# Antibody Substitutions Against a Pseudomonas Arm DNA-Binding Domain-Containing Protein

The target is an Arm DNA-binding domain-containing protein from Pseudomonas: MGTRMPLTALQVKNAAPRERDYGLADGGGLFLWIRAAGGKSWRFRFRLDAKQSHISLGTVDKVTLAQARGGCARFRRRLLRSYYQ

The starting antibody Fv, numbered sequentially along each chain, is: VH: DVQLQESGPSLVKPSQTLSLTCSVTGDSDSVFLWSWIRKFPGNRLEYMGYVIGSDLLHYNPSLKSRISITRDTSKNQYYLDLNSVTTEDTATYYCANVFLVYWGQGTLVTVSA VL: DIVLTQSPATLSVTPGNSVSLSCRASQSVSNYLHWYQQKSHESPRLLIKAASTRMSGIPSRFSGSGSGTDFTLSINSVETEDFGMYFCQQTYSSSRTFGGGTKLEIK

A model of the two together, with the target as the first chain:
Amino acid sequence: MGTRMPLTALQVKNAAPRERDYGLADGGGLFLWIRAAGGKSWRFRFRLDAKQSHISLGTVDKVTLAQARGGCARFRRRLLRSYYQ
Amino acid sequence: DVQLQESGPSLVKPSQTLSLTCSVTGDSDSVFLWSWIRKFPGNRLEYMGYVIGSDLLHYNPSLKSRISITRDTSKNQYYLDLNSVTTEDTATYYCANVFLVYWGQGTLVTVSA
Amino acid sequence: DIVLTQSPATLSVTPGNSVSLSCRASQSVSNYLHWYQQKSHESPRLLIKAASTRMSGIPSRFSGSGSGTDFTLSINSVETEDFGMYFCQQTYSSSRTFGGGTKLEIK
């Protein structure tokens, strides 16, 4: 079974740019997006019908890991209420 | 309960910009996922576009050069701007959540010289 | 864009009889096909989501079936309040297109 390990604040701090943009998952659709140019931002991945989509939850310098997790949980609840009413 | 109300002019001249507001009251968790739809004379419906959160936008390709959907989170309002209108844009305009479960009452906009 | 073709364009029925409304997609939309009712001077109302899931508060005489490209809305024993427009809509693609509608009217 998946041993999905949530991110730590240290992992967020230490995530370095690579040749291409990449993501590190935290769980529940939340992931850290690291741009090749060096910026880091929080994104929430979700499905809208047949298509996977994402929204930004803010940059790492403005939004902490804890705040990103809270934002992700709130957005997920809003999707469920709007979709399955 | 969620309530949606469209507002704006009922008459717009050709070449102008049609601007509408959707005001949302009630369950604020539902205000995050919004779309605009219009119904032409003759009962044809068109999905115009949506906004989810602050930055996920989608516009109908047929409107992409003319349409803007924006929001003001402090007012729980969503806005539709449609540029360079013609008489073909005469329709009843609806705001709705993205899943089309909640609809406004609709507002008729006539484009006429 | 995915084109949805609804037939017939107009369907005349005597109350008490049953009808079927067709929606055909130009390419597969899986089960991302939804049915709406719109009566005169009202906003559309979602009847059936995801091809066959009836929304809360919708009478059991309404049912949806199909998948892929061919979809049907069935109304068993039509009642006088059922007259109006019926639209299908796909959300498989982001264009989220509607069908042209079927007008259900009294015979």

All structures and binding effects described here are computed rather than measured in a laboratory.

## 1. Light-chain Y32F

In the light-chain Y32F variant, the predicted interaction with the target is preserved. This CDR-L1 ring still lies against target Asp49 and Ala50 but loses its hydrogen bond to the Asp49 backbone, so the hydroxyl seems dispensable. The baseline, the best design so far, stays unchanged.

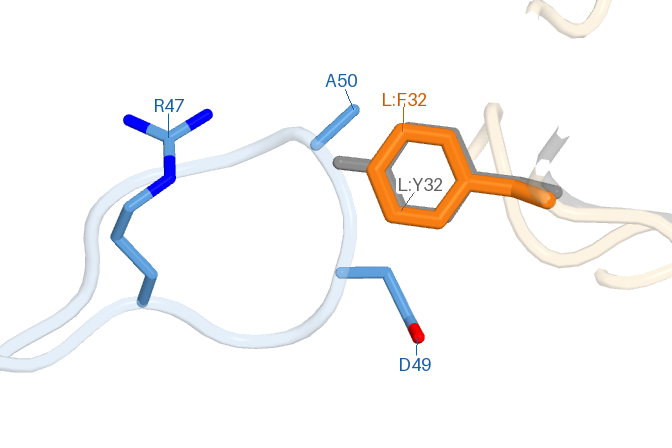
Light-chain Y32F near target Asp49 and Ala50, with the old side chain gray, the new orange and target residues blue. The close-ups each come from a single predicted structure, whose polar contacts are dashed; a bond that most other predictions lack is treated as absent in the text.

## 2. Heavy-chain L33F/L56V/F99Y

Given heavy-chain L33F/L56V/F99Y, the candidate is expected to roughly equal the baseline in binding. Phe33 reaches target Phe46, Leu48 and Arg78 but leaves Phe75, while Tyr99 trades target Leu79 for Asp49. The shorter Val56 loses target Phe46 and Ile55. Gains and losses may cancel, and none of the substitutions is retained.

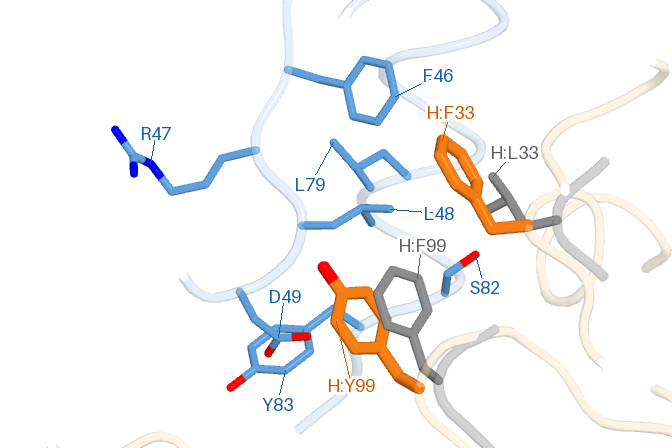
Heavy-chain L33F and F99Y near target Phe46, Leu48, Leu79 and Tyr83.

## 3. Heavy-chain L56V/F99A with light-chain S94R

Carrying heavy-chain L56V/F99A and light-chain S94R, the candidate shows improved predicted binding and becomes the baseline. In CDR-L3, Arg94 reaches where serine did not, lying against target Lys51 and hydrogen-bonding to the Gln52 backbone. Ala99 in CDR-H3 keeps only target Tyr83. Val56 disengages, but its neighbors Asp55 and Leu57 take up target Ile55 and Phe46. No single substitution can be credited.

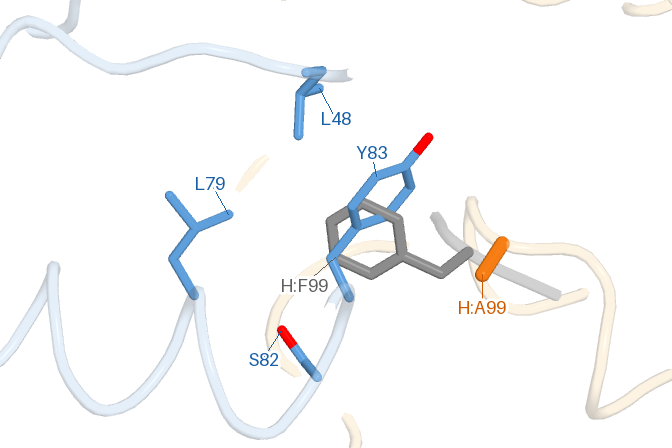
Heavy-chain F99A near target Leu48, Leu79, Ser82 and Tyr83.

## 4. Heavy-chain V101N

With heavy-chain V101N in place, the modelled candidate appears to match the baseline. Valine has no stable target contact, and asparagine only grazes target Gln85. This CDR-H3 position is probably too peripheral for the added polarity to matter, and valine stays.

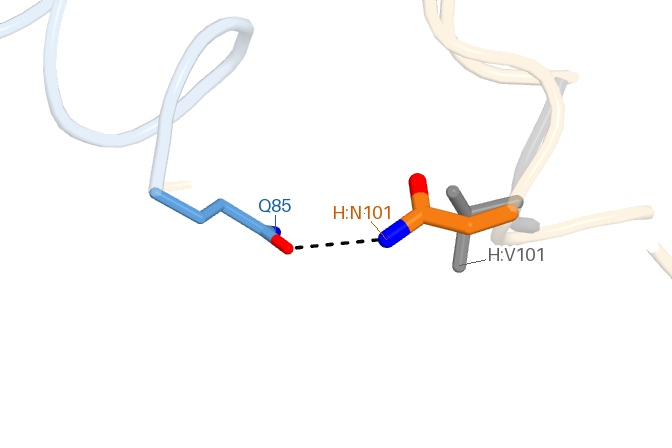
Heavy-chain V101N near target Gln85.

## 5. Heavy-chain D27E

Heavy-chain D27E may leave the candidate about as potent at binding as the baseline, by prediction. The longer acid keeps its charge but merely brushes target Arg81, with which aspartate forms a salt bridge. That CDR-H1 bridge apparently contributes little, and the baseline stands.

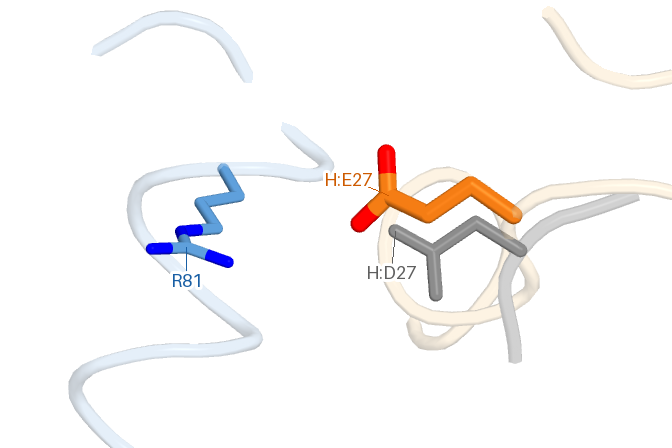
Heavy-chain D27E near target Arg81.

## 6. Heavy-chain I52L/V101N/Y102W

In the heavy-chain I52L/V101N/Y102W variant, the predicted interaction is weakened. Leu52 adds target Ile55 and Phe75 to its Phe46 contact, but Trp102 loses tyrosine's faint touch on target Gln85, and heavy-chain Asp29 no longer rests against target Arg81. V101N is neutral alone, which suggests one of the other two or the combination, although the contacts do not settle the cause. All three are discarded.

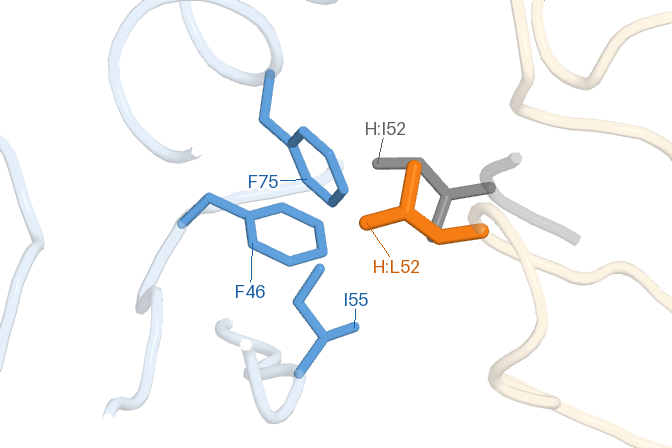
Heavy-chain I52L near target Phe46, Ile55 and Phe75.

## 7. Heavy-chain I52F

Given heavy-chain I52F, the candidate is expected to surpass the baseline in binding, and replaces it. Isoleucine at this CDR-H2 position touches only target Phe46, whereas phenylalanine also reaches Phe44, Ile55, Phe75 and Leu79. The broad ring probably fills this hydrophobic patch between the target's strands and helix better than a branched aliphatic side chain does.

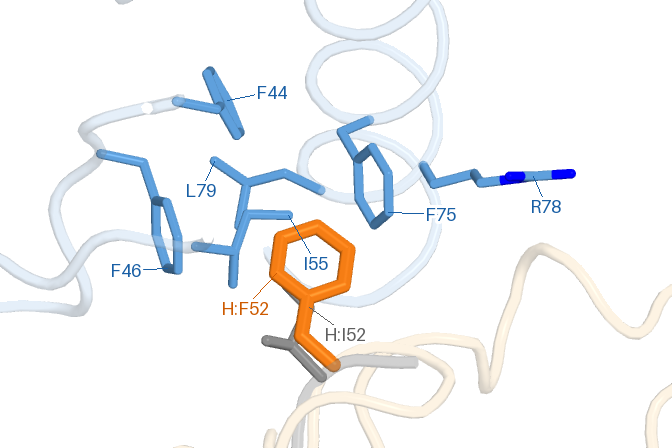
Heavy-chain I52F among target Phe44, Phe46, Ile55, Phe75 and Leu79.

## 8. Heavy-chain V31F/F52I with light-chain R94G

Carrying heavy-chain V31F/F52I and light-chain R94G, the candidate is impaired in predicted binding and is set aside. Ile52 retreats to target Phe46 alone, Gly94 loses the bond to target Gln52, and Phe31 makes no lasting contact. Two CDR-H1 backbone hydrogen bonds to target Ser82 also disappear. Reversing the favorable I52F plausibly explains part of the decline.

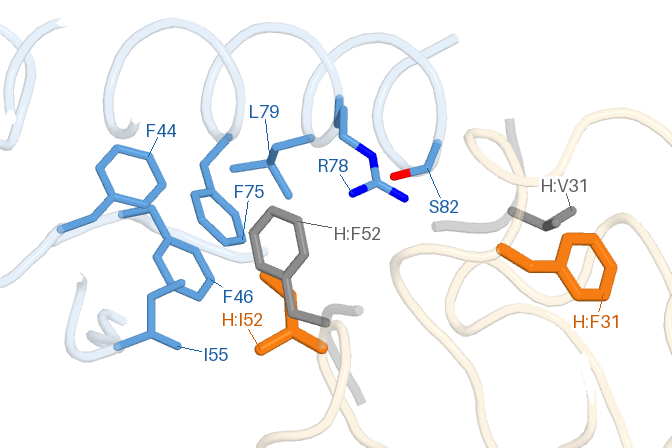
Heavy-chain F52I and V31F near target Phe46, Phe75 and Ser82.

## 9. Heavy-chain W34L

With heavy-chain W34L in place, the candidate appears in prediction to outbind the baseline, and the substitution is carried forward. Neither residue steadily touches the target, and heavy-chain Asp29 loses a salt bridge to target Arg81, so the contacts do not explain the gain. The smaller side chain might let CDR-H1 settle differently.

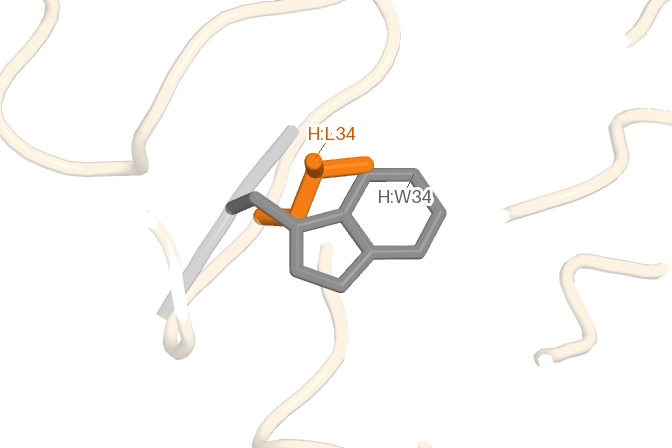
Heavy-chain W34L, with no target residue close enough to draw.

## 10. Light-chain Y92F

Light-chain Y92F is predicted to leave the candidate about as potent at binding as the baseline. Either ring in CDR-L3 rests on target Ala50, a nonpolar contact that should not require a hydroxyl. Tyrosine is kept.

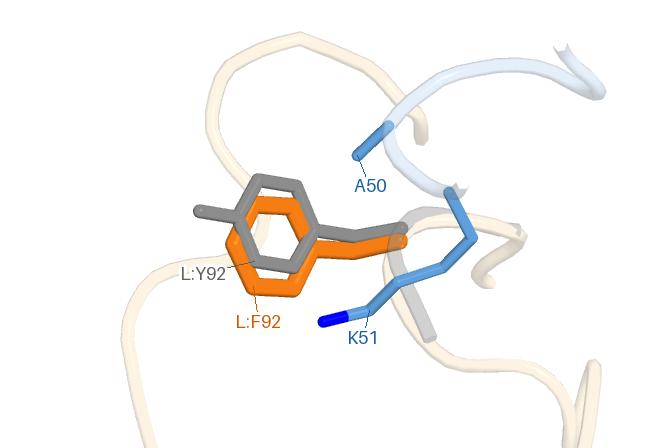
Light-chain Y92F near target Ala50 and Lys51.

## 11. Heavy-chain N97Y

In the heavy-chain N97Y variant, the predicted interaction is greatly weakened. Asn97 in CDR-H3 hydrogen-bonds to the backbone of target Ser82, and tyrosine finds no replacement contact. The backbone bonds from heavy-chain Phe32 and Leu33 to Ser82 also vanish, as does the bridge from Asp27 to target Arg81. The bulky ring probably disrupts a close-fitting polar network, so asparagine stays.

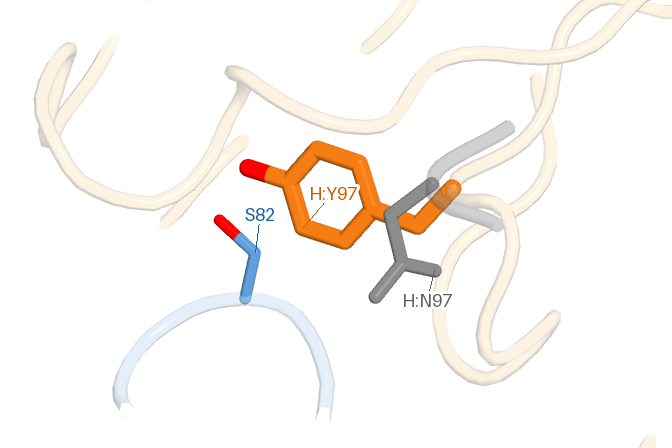
Heavy-chain N97Y near target Ser82.

## 12. Light-chain R96P

Given light-chain R96P, the candidate is expected to fall short of the baseline in binding and is dropped. Arg96 both lies against target Tyr83 and hydrogen-bonds to it. Proline lacks the reach and the donor groups for this, and may also distort CDR-L3. A new backbone bond from light-chain Thr91 to target Lys51 apparently fails to compensate.

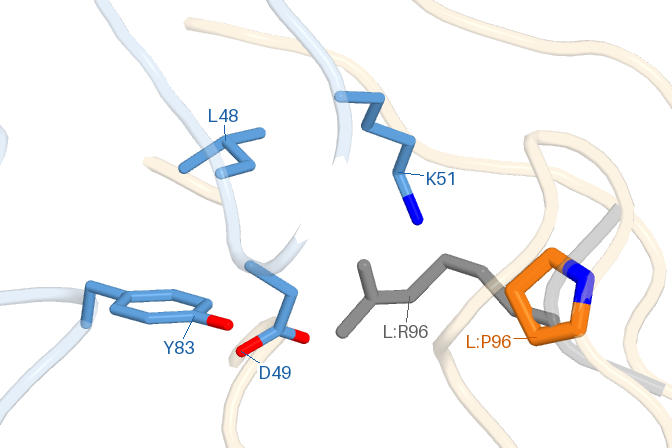
Light-chain R96P near target Asp49, Lys51 and Tyr83.

## 13. Light-chain R94A

Carrying light-chain R94A, the candidate is essentially unchanged in predicted binding. Alanine still touches target Lys51 but gives up the hydrogen bond to Gln52. Arginine remains in the baseline, yet its length and charge seem unnecessary, although it arrived in a successful combination.

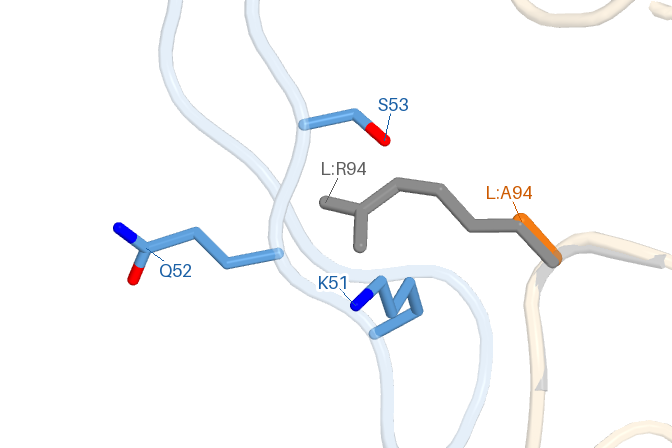
Light-chain R94A near target Lys51 and Gln52.

## 14. Heavy-chain V98E

With heavy-chain V98E in place, the modelled candidate appears to underperform the baseline by a wide margin. Valine sits against target Tyr83, whereas glutamate only skims it and Leu48. Light-chain Arg96 also leaves Tyr83 and pairs with target Asp49. A carboxylate is probably costly in these nonpolar surroundings, and valine is retained.

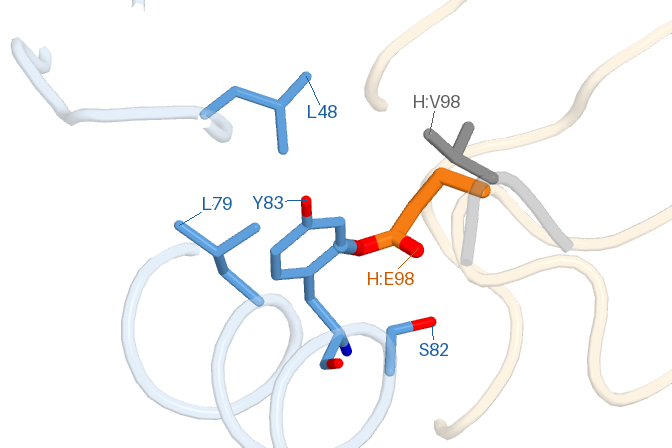
Heavy-chain V98E near target Leu48, Leu79 and Tyr83.

## 15. Heavy-chain L33Q

Heavy-chain L33Q is predicted to render the candidate far less potent at binding, so the baseline stands. Leu33 nestles among target Leu48, Leu79, Ser82 and Tyr83, whereas glutamine offers only a hydrogen bond to Ser82. The backbone bonds from heavy-chain residues 30, 32 and 33 to Ser82 are lost as well. Leucine's hydrophobic fit probably anchors CDR-H1.

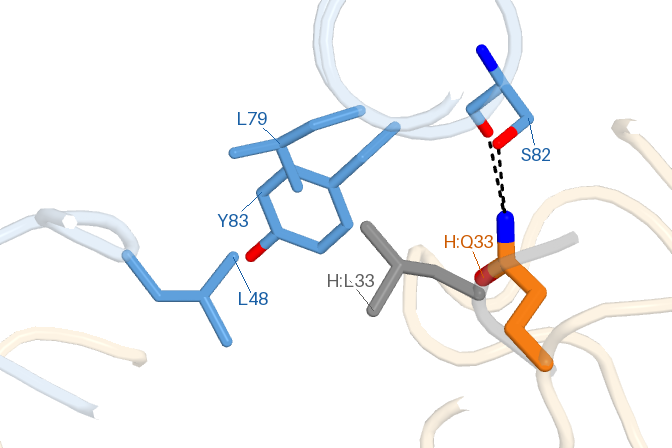
Heavy-chain L33Q near target Leu48, Leu79, Ser82 and Tyr83.

## 16. Light-chain Y32R

In the light-chain Y32R variant, the predicted interaction is weakened, and tyrosine stays. Arginine retains contact with target Asp49 and Ala50, and both it and light-chain Arg96 gain salt bridges to Asp49. The contacts alone do not explain the loss, though desolvating a flexible, charged side chain may cost more than the bridges repay.

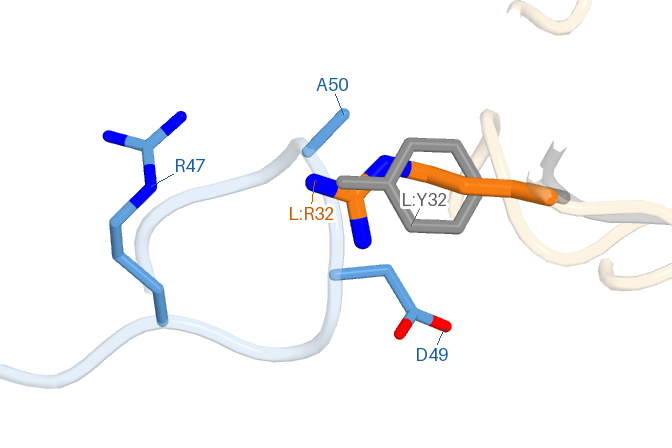
Light-chain Y32R near target Arg47, Asp49 and Ala50.

## 17. Light-chain Y32H

Given light-chain Y32H, the candidate is expected to roughly equal the baseline, which is retained. Histidine keeps target Asp49 but loses Ala50. Considered alongside phenylalanine and arginine, it suggests that this position suits a flat, uncharged ring.

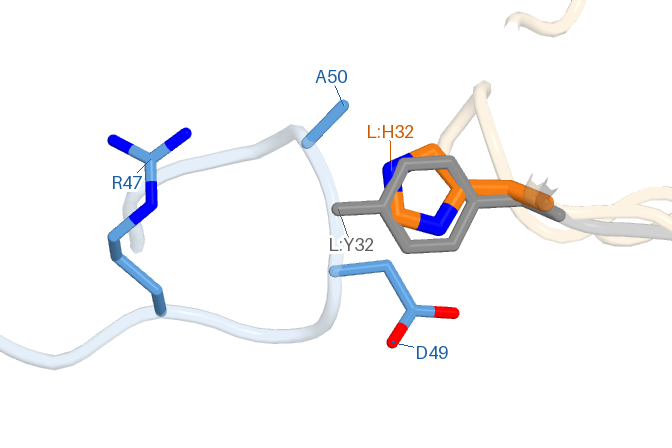
Light-chain Y32H near target Arg47, Asp49 and Ala50.

## The resulting design

The best design is candidate 9, carrying heavy-chain W34L/I52F/L56V/F99A and light-chain S94R. It has a confidently modelled interface and is predicted to bind far better than the starting antibody.

Its sequence is: VH: DVQLQESGPSLVKPSQTLSLTCSVTGDSDSVFLLSWIRKFPGNRLEYMGYVFGSDVLHYNPSLKSRISITRDTSKNQYYLDLNSVTTEDTATYYCANVALVYWGQGTLVTVSA VL: DIVLTQSPATLSVTPGNSVSLSCRASQSVSNYLHWYQQKSHESPRLLIKAASTRMSGIPSRFSGSGSGTDFTLSINSVETEDFGMYFCQQTYSRSRTFGGGTKLEIK

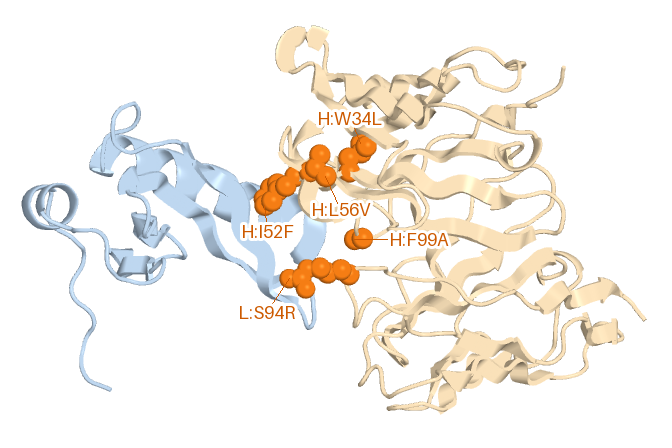
The final complex, with the target pale blue, the antibody pale orange and side chains differing from the start as orange spheres.

## What the target favors

The predictions favor nonpolar coverage of two adjoining patches. Heavy-chain Phe52 supplies an aromatic ring to target Phe44, Phe46, Ile55, Phe75 and Leu79. Heavy-chain Leu33 meets target Leu48, Leu79 and Tyr83, with Val98 also against Tyr83. Behind the contact surface, leucine is preferred to tryptophan at heavy-chain 34, for unclear reasons.

The polar contacts most worth keeping appear to be those from heavy-chain Asn97 and the CDR-H1 backbone to target Ser82, and from light-chain Arg96 to target Tyr83. Light-chain 32 accepts several aromatic rings, while light-chain 92 and 94 and heavy-chain 27 and 101 tolerate the alternatives tested alone.

The predictions disfavor glutamine at heavy-chain 33, glutamate at 98, a bulky ring at 97, proline at light-chain 96 and arginine at light-chain 32. New salt bridges to target Asp49 appear only in candidates with weaker predicted binding, and seem no replacement for hydrophobic fit and an intact network around Ser82.